# A nanobody against an enterobacterial fimbrial protein

The surface under review, on a fimbrial protein from Enterobacterales, combines aromatic and small polar side chains on strands with charged side chains in neighbouring loops. A 113-residue nanobody covers it with its three CDRs and part of its framework.

Target sequence: MNRIFLHITLLMLIFISSHSFSEQVEITITAKVIAKTCTISSGSSDFLVILAPGNFRDAAIGVPFSDSSFKIDLEDCSSNINTAHVTFRAESDPFMPNLLKIASDADSDATGVAIGLYDSNKKNIDIRSNSTDFIINHASAINSLHFSAAYLKTNDKALPGKVKSFAYFEISYD

Starting nanobody: EVQLVESGGGVVQPGGSLRLSCVASRIDYPLIMVAWYRQTPGNQRDWLATIPKSGKTVYADSVKGRFTVSRDNAKNTVYLQMNSLRPEDTALYYCRDLVYLYWGQGTLVTVSS

A model of the two together, with the target as the first chain:
């Protein structure tokens, strides 16, 4: 093995390591009630949303800087319903109460951050009180209810780190 | 009104184990998503773990590998199994319902010789 290839490989490993920074942002979402009028797909009854890495350093307070889409799939909807109403609930952030509070171990996790939930029009879903409405398409075998989650700074003392958050949802129909 | 009730606290030596239990004060209140916290004097409550309805528990790094949360849905009970206890685990331990955000009264765990 020539020494030139070894030095180039070592430099590339050092370069990759020095540019890599991975933050785990995980949101556990679970269904509170199994809908009798539609079936919630098994992959939608308890699932994980992982947010893509973002530029934490340059993010402005209250402006989403990392996001990920997710969906709740409904199957076998009864023919007599036309609308589904999704309500999300979680503990609200003390600084921005429309946002989800993170769970943190005092010394090792991110601080001064929160999670926002958004409808398909990117409108914030206020965790204190919300309902997002969907028209059921009976011509479709699956009705996919689309949302997104985003990561936000809540104050000027925010520090990066691991983020865990927890939400549940309920669905009602008419 | 619902209150969560913790039990199983006590005094143990370092390296020992304890199992805490969490129930609701009303038998008709199902535990869906429950979190465990602990609090030392003069500090805020620290999050330890959350168990959703599926049982796929999420842990804080400080307790991962030593603490296990489980649930028995037939008994409507959530458990915190604490192993390899250390003096710094001495705290008041709370369970919390994350659906309507009810707290328990707390149960004291003391780790000392």
């Amino acid at each position: 093995m020539n020494r030139i290839f070894l030095h180039i490989t070592l430099l590339m490993l050092i370069f990759i390591s020095s540019h890599s920074f991975s933050e785990q942002v995980e949101i556990t979402i679970t269904a509170k009630v199994i809908a009798k009028t539609c079936t919630i797909s098994s992959g939608s009854s308890d699932f994980l949303v992982i947010l893509a890495p973002g530029n934490f350093r340059d993010a402005a307070i209250g402006v989403p800087f990392s996001d990920s889409s997710f969906k709740i799939d409904l199957e076998d909807c009864s023919s007599n319903i036309n609308t589904a109403h999704v309500t999300f609930r979680a503990e609200s952030d003390p600084f921005m109460p429309n946002l989800l509070k993170i769970a943190s171990d005092a010394d090792s996790d991110a601080t001064g951050v929160a999670i926002g939930l958004y409808d398909s029009n990117k409108k914030n879903i206020d965790i204190r009180s919300n309902s997002t409405d969907f028209i059921i398409n009976h011509a479709s075998a699956i009705n996919s209810l689309h949302f997104s989650a985003a990561y936000l700074k809540t104050n000027d003392k925010a520090l990066p780190g691991k983020v865990k958050s927890f939400a549940y949802f309920e669905i009602s129909y008419d | 009104e619902v209150q969560l009730v913790e039990s199983g606290g006590g005094v143990v030596q370092p390296g020992g184990s304890l199992r805490l239990s969490c129930v609701a004060s009303r038998i008709d209140y199902p535990l869906i998503m429950v979190a465990w916290y602990r609090q030392t004097p003069g500090n805020q409550r620290d999050w330890l773990a959350t168990i959703p309805k599926s049982g796929k528990t999420v842990y804080a790094d400080s307790v991962k590998g030593r603490f296990t949360v489980s649930r028995d849905n037939a008994k409507n009970t959530v458990y915190l199994q604490m192993n390899s206890l250390r003096p710094e685990d001495t705290a008041l331990y709370y369970c919390r319902d994350l659906v309507y955000l009810y707290w328990g009264q707390g149960t004291l765990v003391t780790v000392s010789s």

All structures and changes in binding described here are computed from predicted interfaces, and none is measured. Numbering runs sequentially along each chain rather than following an antibody scheme. Every substitution is in the binder, and each variant is compared with the baseline, the best design up to that point.

## The aromatic strand and Glu91

The first variant is p.Met33Phe + p.Ser54Thr + p.Leu98Lys. Met33 in CDR1 rests on target Phe166, Ala167 and Tyr168, Ser54 in CDR2 hydrogen-bonds to target Asp46, and Leu98 in CDR3 grazes the same two aromatic rings. The combination is predicted to be strongly deleterious. No reliable pose emerges. A rigid ring or a new charge may fit poorly against this nonpolar patch, but the effects cannot be separated.

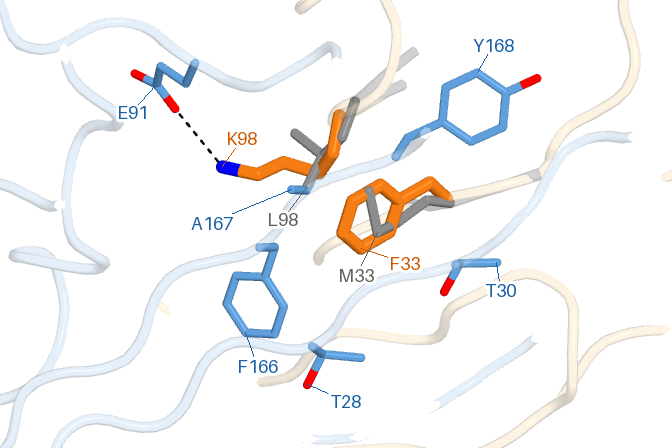
Close-up of p.Met33Phe and p.Leu98Lys near target Phe166 and Tyr168, with old side chains gray, new ones orange and target residues blue. Only one of the repeated predictions is pictured each time, with dashes for its possible hydrogen bonds; the text follows the consensus of the predictions, so the two can differ.

In p.Tyr59Asp + p.Arg96Lys + p.Leu98Ile, the outgoing Tyr59 of CDR2 brushes target Lys164, Arg96 of CDR3 forms a salt bridge with target Glu91, and Leu98 skims the aromatic pair. Predicted affinity is lower. Lys96 keeps the salt bridge, Asp59 gains a backbone hydrogen bond with target Lys164, and Ile98 just reaches target Glu91. However, the pose shifts, taking Met33 off target Ala167 and Tyr168 and Pro52 off target Thr28. That lost packing may outweigh the new bond.

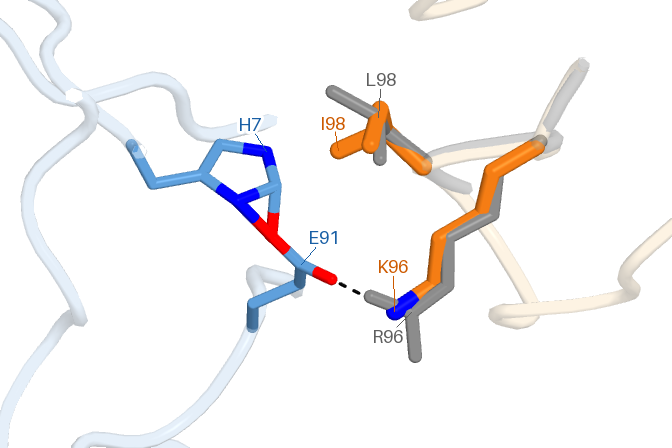
p.Arg96Lys and p.Leu98Ile with target His7 and Glu91, the old binder laid onto the new pose.

On its own, p.Leu98Phe enlarges a side chain that only lightly meets target Phe166 and Tyr168. By the model, this variant is less likely to bind. Phe98 lies against both rings and target Glu91, and binder Tyr37 gains a hydrogen bond to that glutamate, but Met33 loses target Tyr168. The larger ring may be competing with the methionine for space.

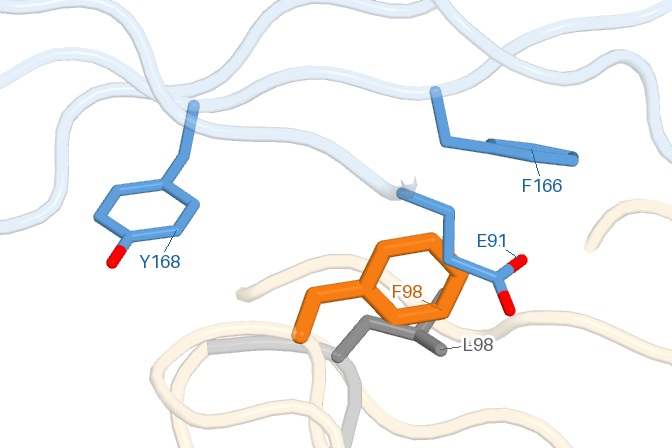
p.Leu98Phe beside target Glu91, Phe166 and Tyr168.

## The threonine pair and adjoining strands

Next comes p.Met33Arg + p.Pro52Arg + p.Leu101Thr. Met33 covers the target's aromatic strand, Pro52 in CDR2 sits on target Thr28, Thr30 and Asp46, and Leu101 in CDR3 leans on target Glu91. The set is predicted to be severely damaging, and the model cannot place the binder with confidence. Two long, charged side chains at packing positions are a plausible cause.

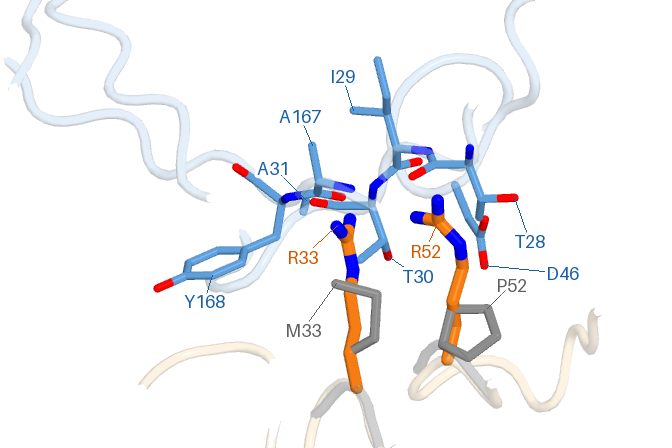
p.Met33Arg and p.Pro52Arg near target Thr28, Thr30, Asp46 and Tyr168, the variant laid onto the earlier design's pose.

The variant p.Lys53Pro + p.Val58Phe + p.Val99Ile alters a CDR2 lysine that grazes target Thr30 and Ala31, and two valines. Val58 in CDR2 contacts target Lys164 and Phe166, while Val99 in CDR3 contacts target Lys32 and Tyr168, with a backbone hydrogen bond to the latter. Predicted affinity is far lower, with no dependable pose. Proline could distort CDR2, or either valine site could lack room for more bulk.

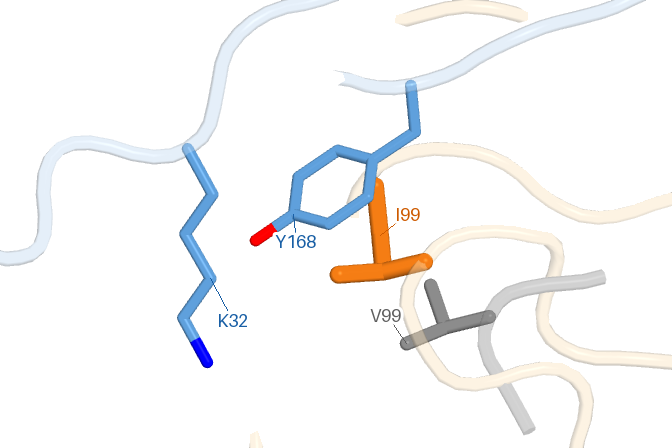
p.Val99Ile between target Lys32 and Tyr168.

With p.Pro52Phe, an aromatic ring replaces the proline on target Thr28, Thr30 and Asp46. This is predicted to be deleterious. Phe52 keeps the threonines but trades target Asp46 for Phe166. Although CDR1 and CDR3 pick up contacts, framework Trp47 leaves target Ser104 and Ser62 loses its hydrogen bonding to target Asp105. The bulky ring may tilt the binder away from that loop.

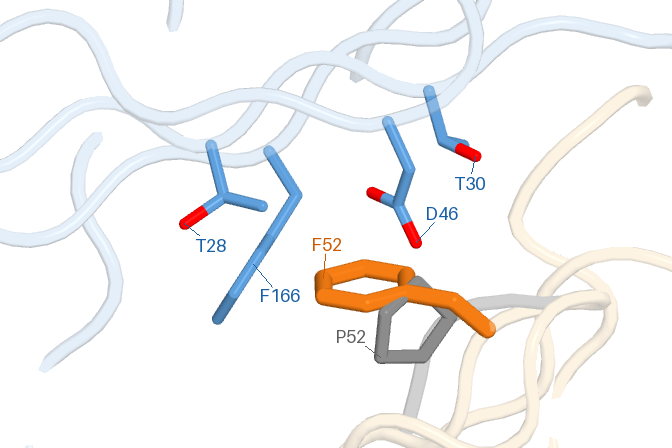
p.Pro52Phe among target Thr28, Thr30, Asp46 and Phe166.

The same proline on the threonine pair changes in p.Pro30Asp + p.Pro52Leu + p.Lys56Met, along with Pro30 in CDR1 and Lys56 in CDR2, neither of which holds a steady target contact. Predicted affinity is higher, and all three substitutions enter the baseline. Leu52 retains the proline's partners, Met56 reaches target Thr28, and Asp30 stays out of steady contact. Leu98 settles on target Phe166 and the binder's own Asp46 meets target Ala106, while some packing by Met33, Trp47 and Ser54 is lost. Broader nonpolar cover from CDR2 may explain the gain, though no substitution is isolated.

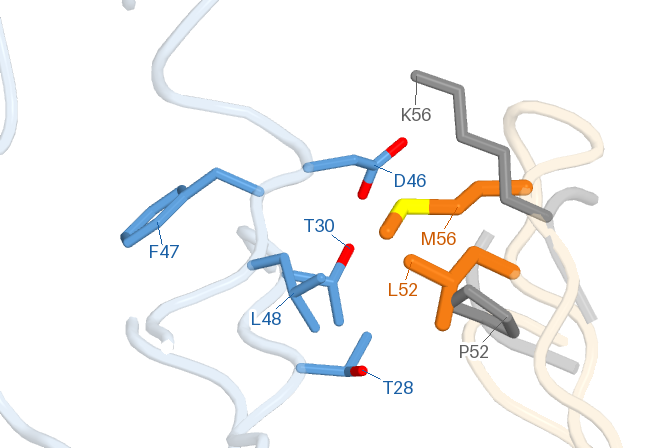
p.Pro52Leu and p.Lys56Met near target Thr28, Thr30, Asp46 and Leu48.

The single substitution p.Leu52Met swaps the branched side chain on target Thr28, Thr30 and Asp46 for a linear one. The model rates it less likely to bind. Met52 touches the same residues, yet binder Ile32 loses target Lys32 and binder Asp46 loses target Ala106. Together with the phenylalanine result, this suggests that shape matters here as well as hydrophobicity.

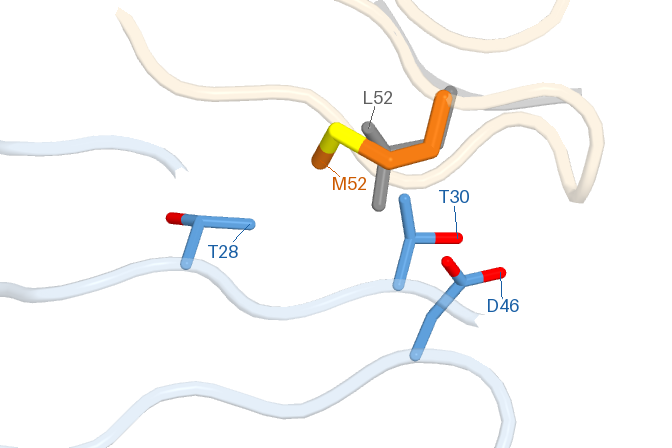
p.Leu52Met against target Thr28, Thr30 and Asp46.

## The CDR2 and CDR3 edges

In p.Met56Glu + p.Tyr100Phe + p.Leu101Pro, the affected contacts are Met56 on target Thr28, CDR3 Tyr100 packed against and hydrogen-bonded to target Lys32, and Leu101 on target Glu91. The variant is predicted to be highly damaging, and its placement is uncertain. Glutamate might be repelled by target Asp46, and proline might bend CDR3 out of shape.

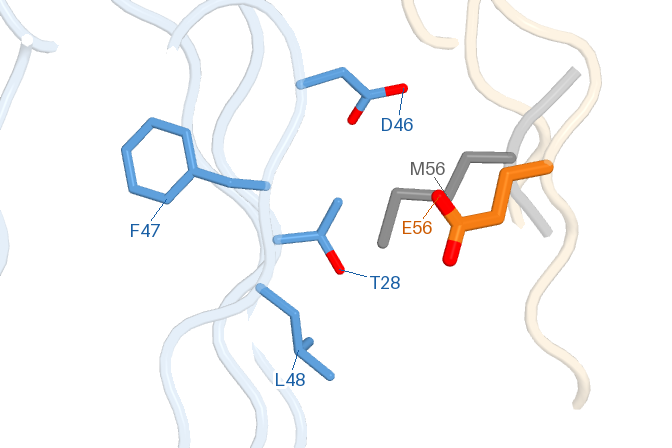
p.Met56Glu near target Thr28, Asp46, Phe47 and Leu48.

Another combination, p.Leu52Phe + p.Ser54Thr + p.Leu101Gln, replaces the leucine on the threonine pair, the serine bonded to target Asp46 and the leucine on target Glu91. It is much less likely to bind, by the model, which finds no convincing arrangement. Phe52 has already fared poorly alone and may contribute again, but the other two substitutions could share the blame.

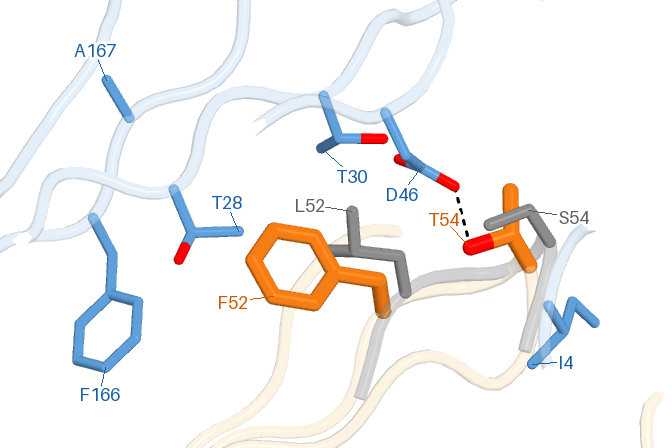
p.Leu52Phe and p.Ser54Thr near target Thr28, Thr30, Asp46 and Phe166.

## The centre and the Lys32 rim

The substitution p.Met33Ser shortens the side chain that, in this baseline, spans target Thr30, Phe166 and Ala167. Predicted affinity falls sharply, and the complex no longer has a trustworthy pose. Serine is probably too small and polar to fill this space. The variants carrying phenylalanine or arginine here also fare badly, consistent with a need for a flexible nonpolar chain, though only serine is tested alone.

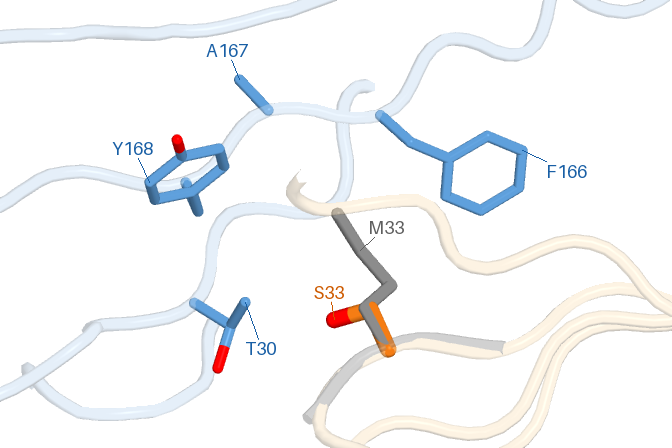
p.Met33Ser near target Thr30, Phe166, Ala167 and Tyr168, the variant laid onto the earlier design's pose.

At the rim, p.Tyr100Asp removes the tyrosine that lies against target Lys32 and hydrogen-bonds to it. The change is predicted to be beneficial and joins the baseline. Asp100 makes only glancing contact with target Lys32 and Tyr168. Elsewhere Met56 reaches target Leu48, Trp47 meets target Asp105 and Ser62 bonds to target Asp107, while binder Ala60 and Asp61 give up some contacts. A smaller side chain may let the binder reseat, and its negative charge may suit the nearby lysine, although no salt bridge appears.

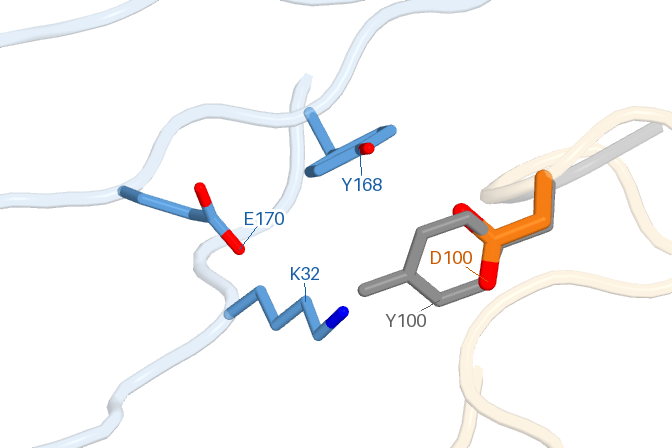
p.Tyr100Asp with target Lys32, Tyr168 and Glu170.

The variant p.Ile32Val + p.Thr50Lys + p.Leu98Arg trims the CDR1 isoleucine on target Lys32 and replaces Thr50 of CDR2 and Leu98, both resting on target Phe166. A strongly deleterious effect is predicted, without any well-defined pose. Crowding two positive charges around the phenylalanine is a likely problem, although the shorter valine may also matter.

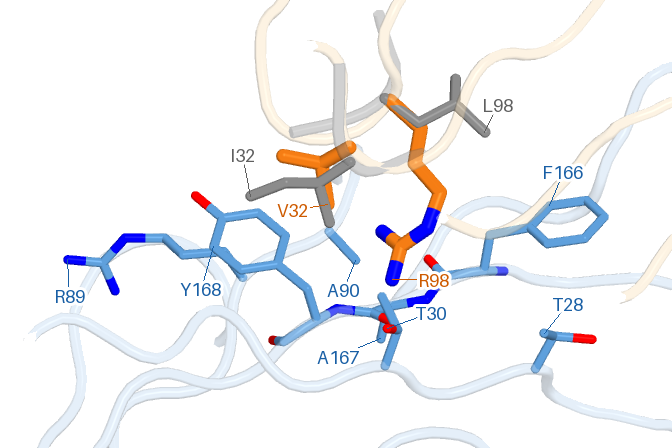
p.Leu98Arg and p.Ile32Val near target Thr30, Phe166 and Tyr168, the variant laid onto the earlier design's pose.

In p.Asp30Pro + p.Met56Ile + p.Asp100Tyr, Asp30 has no steady partner to lose, Met56 lies on target Leu48, and Asp100 skims target Lys32 and Tyr168. Predicted affinity is much lower. Pro30 likewise has no steady contact, Ile56 merely brushes target Asp46, and Tyr100 now meets target Arg89 and hydrogen-bonds to target Glu170. Despite gains by Ile32 and Ser54, Trp47 leaves target Asp105 and Ser62 leaves target Asp107. Undoing that seating, along with the Leu48 contact, plausibly accounts for the drop.

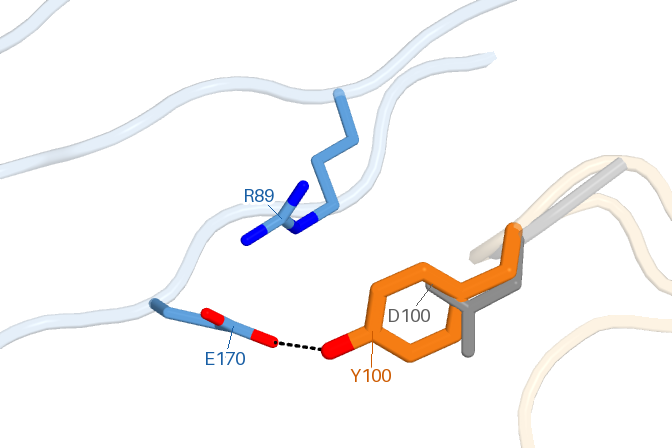
p.Asp100Tyr with target Arg89 and Glu170, the old binder laid onto the new pose.

The variant p.Leu52Met + p.Arg96Asn + p.Val99Lys changes the leucine on the threonine pair, the arginine paired with target Glu91 and the valine on target Lys32 and Tyr168. The model finds it far less likely to bind and settles on no clear pose. Met52 is already unfavorable alone, asparagine cannot form the salt bridge, and Lys99 may be repelled by target Lys32.

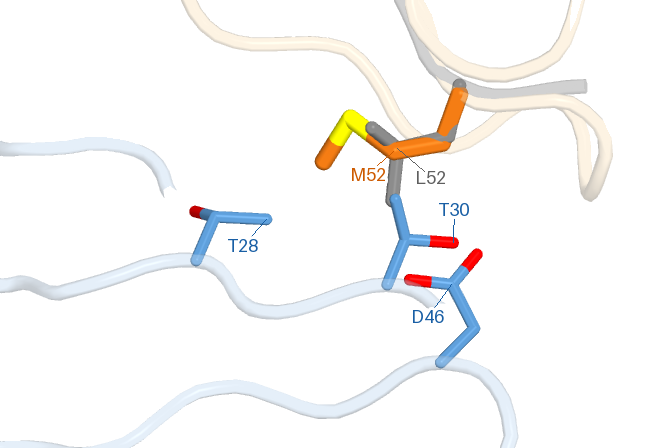
p.Leu52Met beside target Thr28, Thr30 and Asp46.

## The interface as a whole

The best design is p.Pro30Asp + p.Pro52Leu + p.Lys56Met + p.Tyr100Asp. Its predicted affinity is much higher than that of the starting nanobody, and its interface is modelled with confidence.

Final nanobody: EVQLVESGGGVVQPGGSLRLSCVASRIDYDLIMVAWYRQTPGNQRDWLATILKSGMTVYADSVKGRFTVSRDNAKNTVYLQMNSLRPEDTALYYCRDLVDLYWGQGTLVTVSS

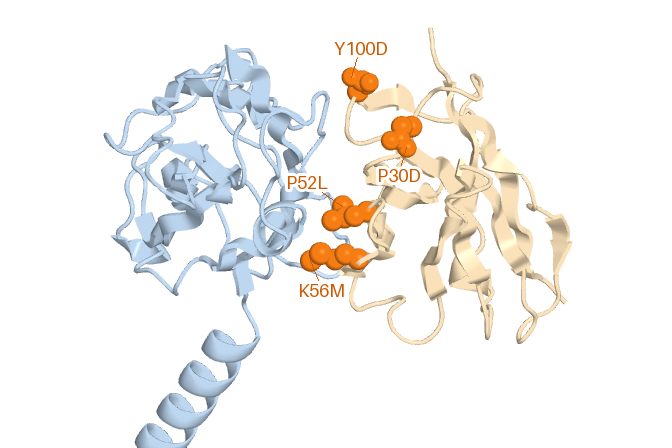
The final complex, with the target pale blue, the binder pale orange and side chains that differ from the start as orange spheres.

The predictions favor close, uncharged packing around target Phe166 and Tyr168, supplied by binder Met33, Trp47, Thr50, Val58, Leu98 and Val99. Met33 has the most direct support as an anchor. Over target Thr28 and Thr30, leucine is the preferred residue at binder position 52, with Met56 extending the nonpolar cover to target Leu48.

Around this core, the favored design pairs binder Arg96 with target Glu91 and binder Asp61 with target Lys162. Binder Ser54 and Ser62 hydrogen-bond to target Asp46 and Asp107, respectively. Near target Lys32, the model prefers a small acidic residue to tyrosine at position 100.

The predictions argue against serine at binder position 33, phenylalanine at 52 or 98, and methionine in place of Leu52. New charges in the core also look risky, though that evidence comes only from combined substitutions. An added local contact is worth pursuing only if the binder stays seated on both the aromatic strand and the target's Ala103–Asp107 loop.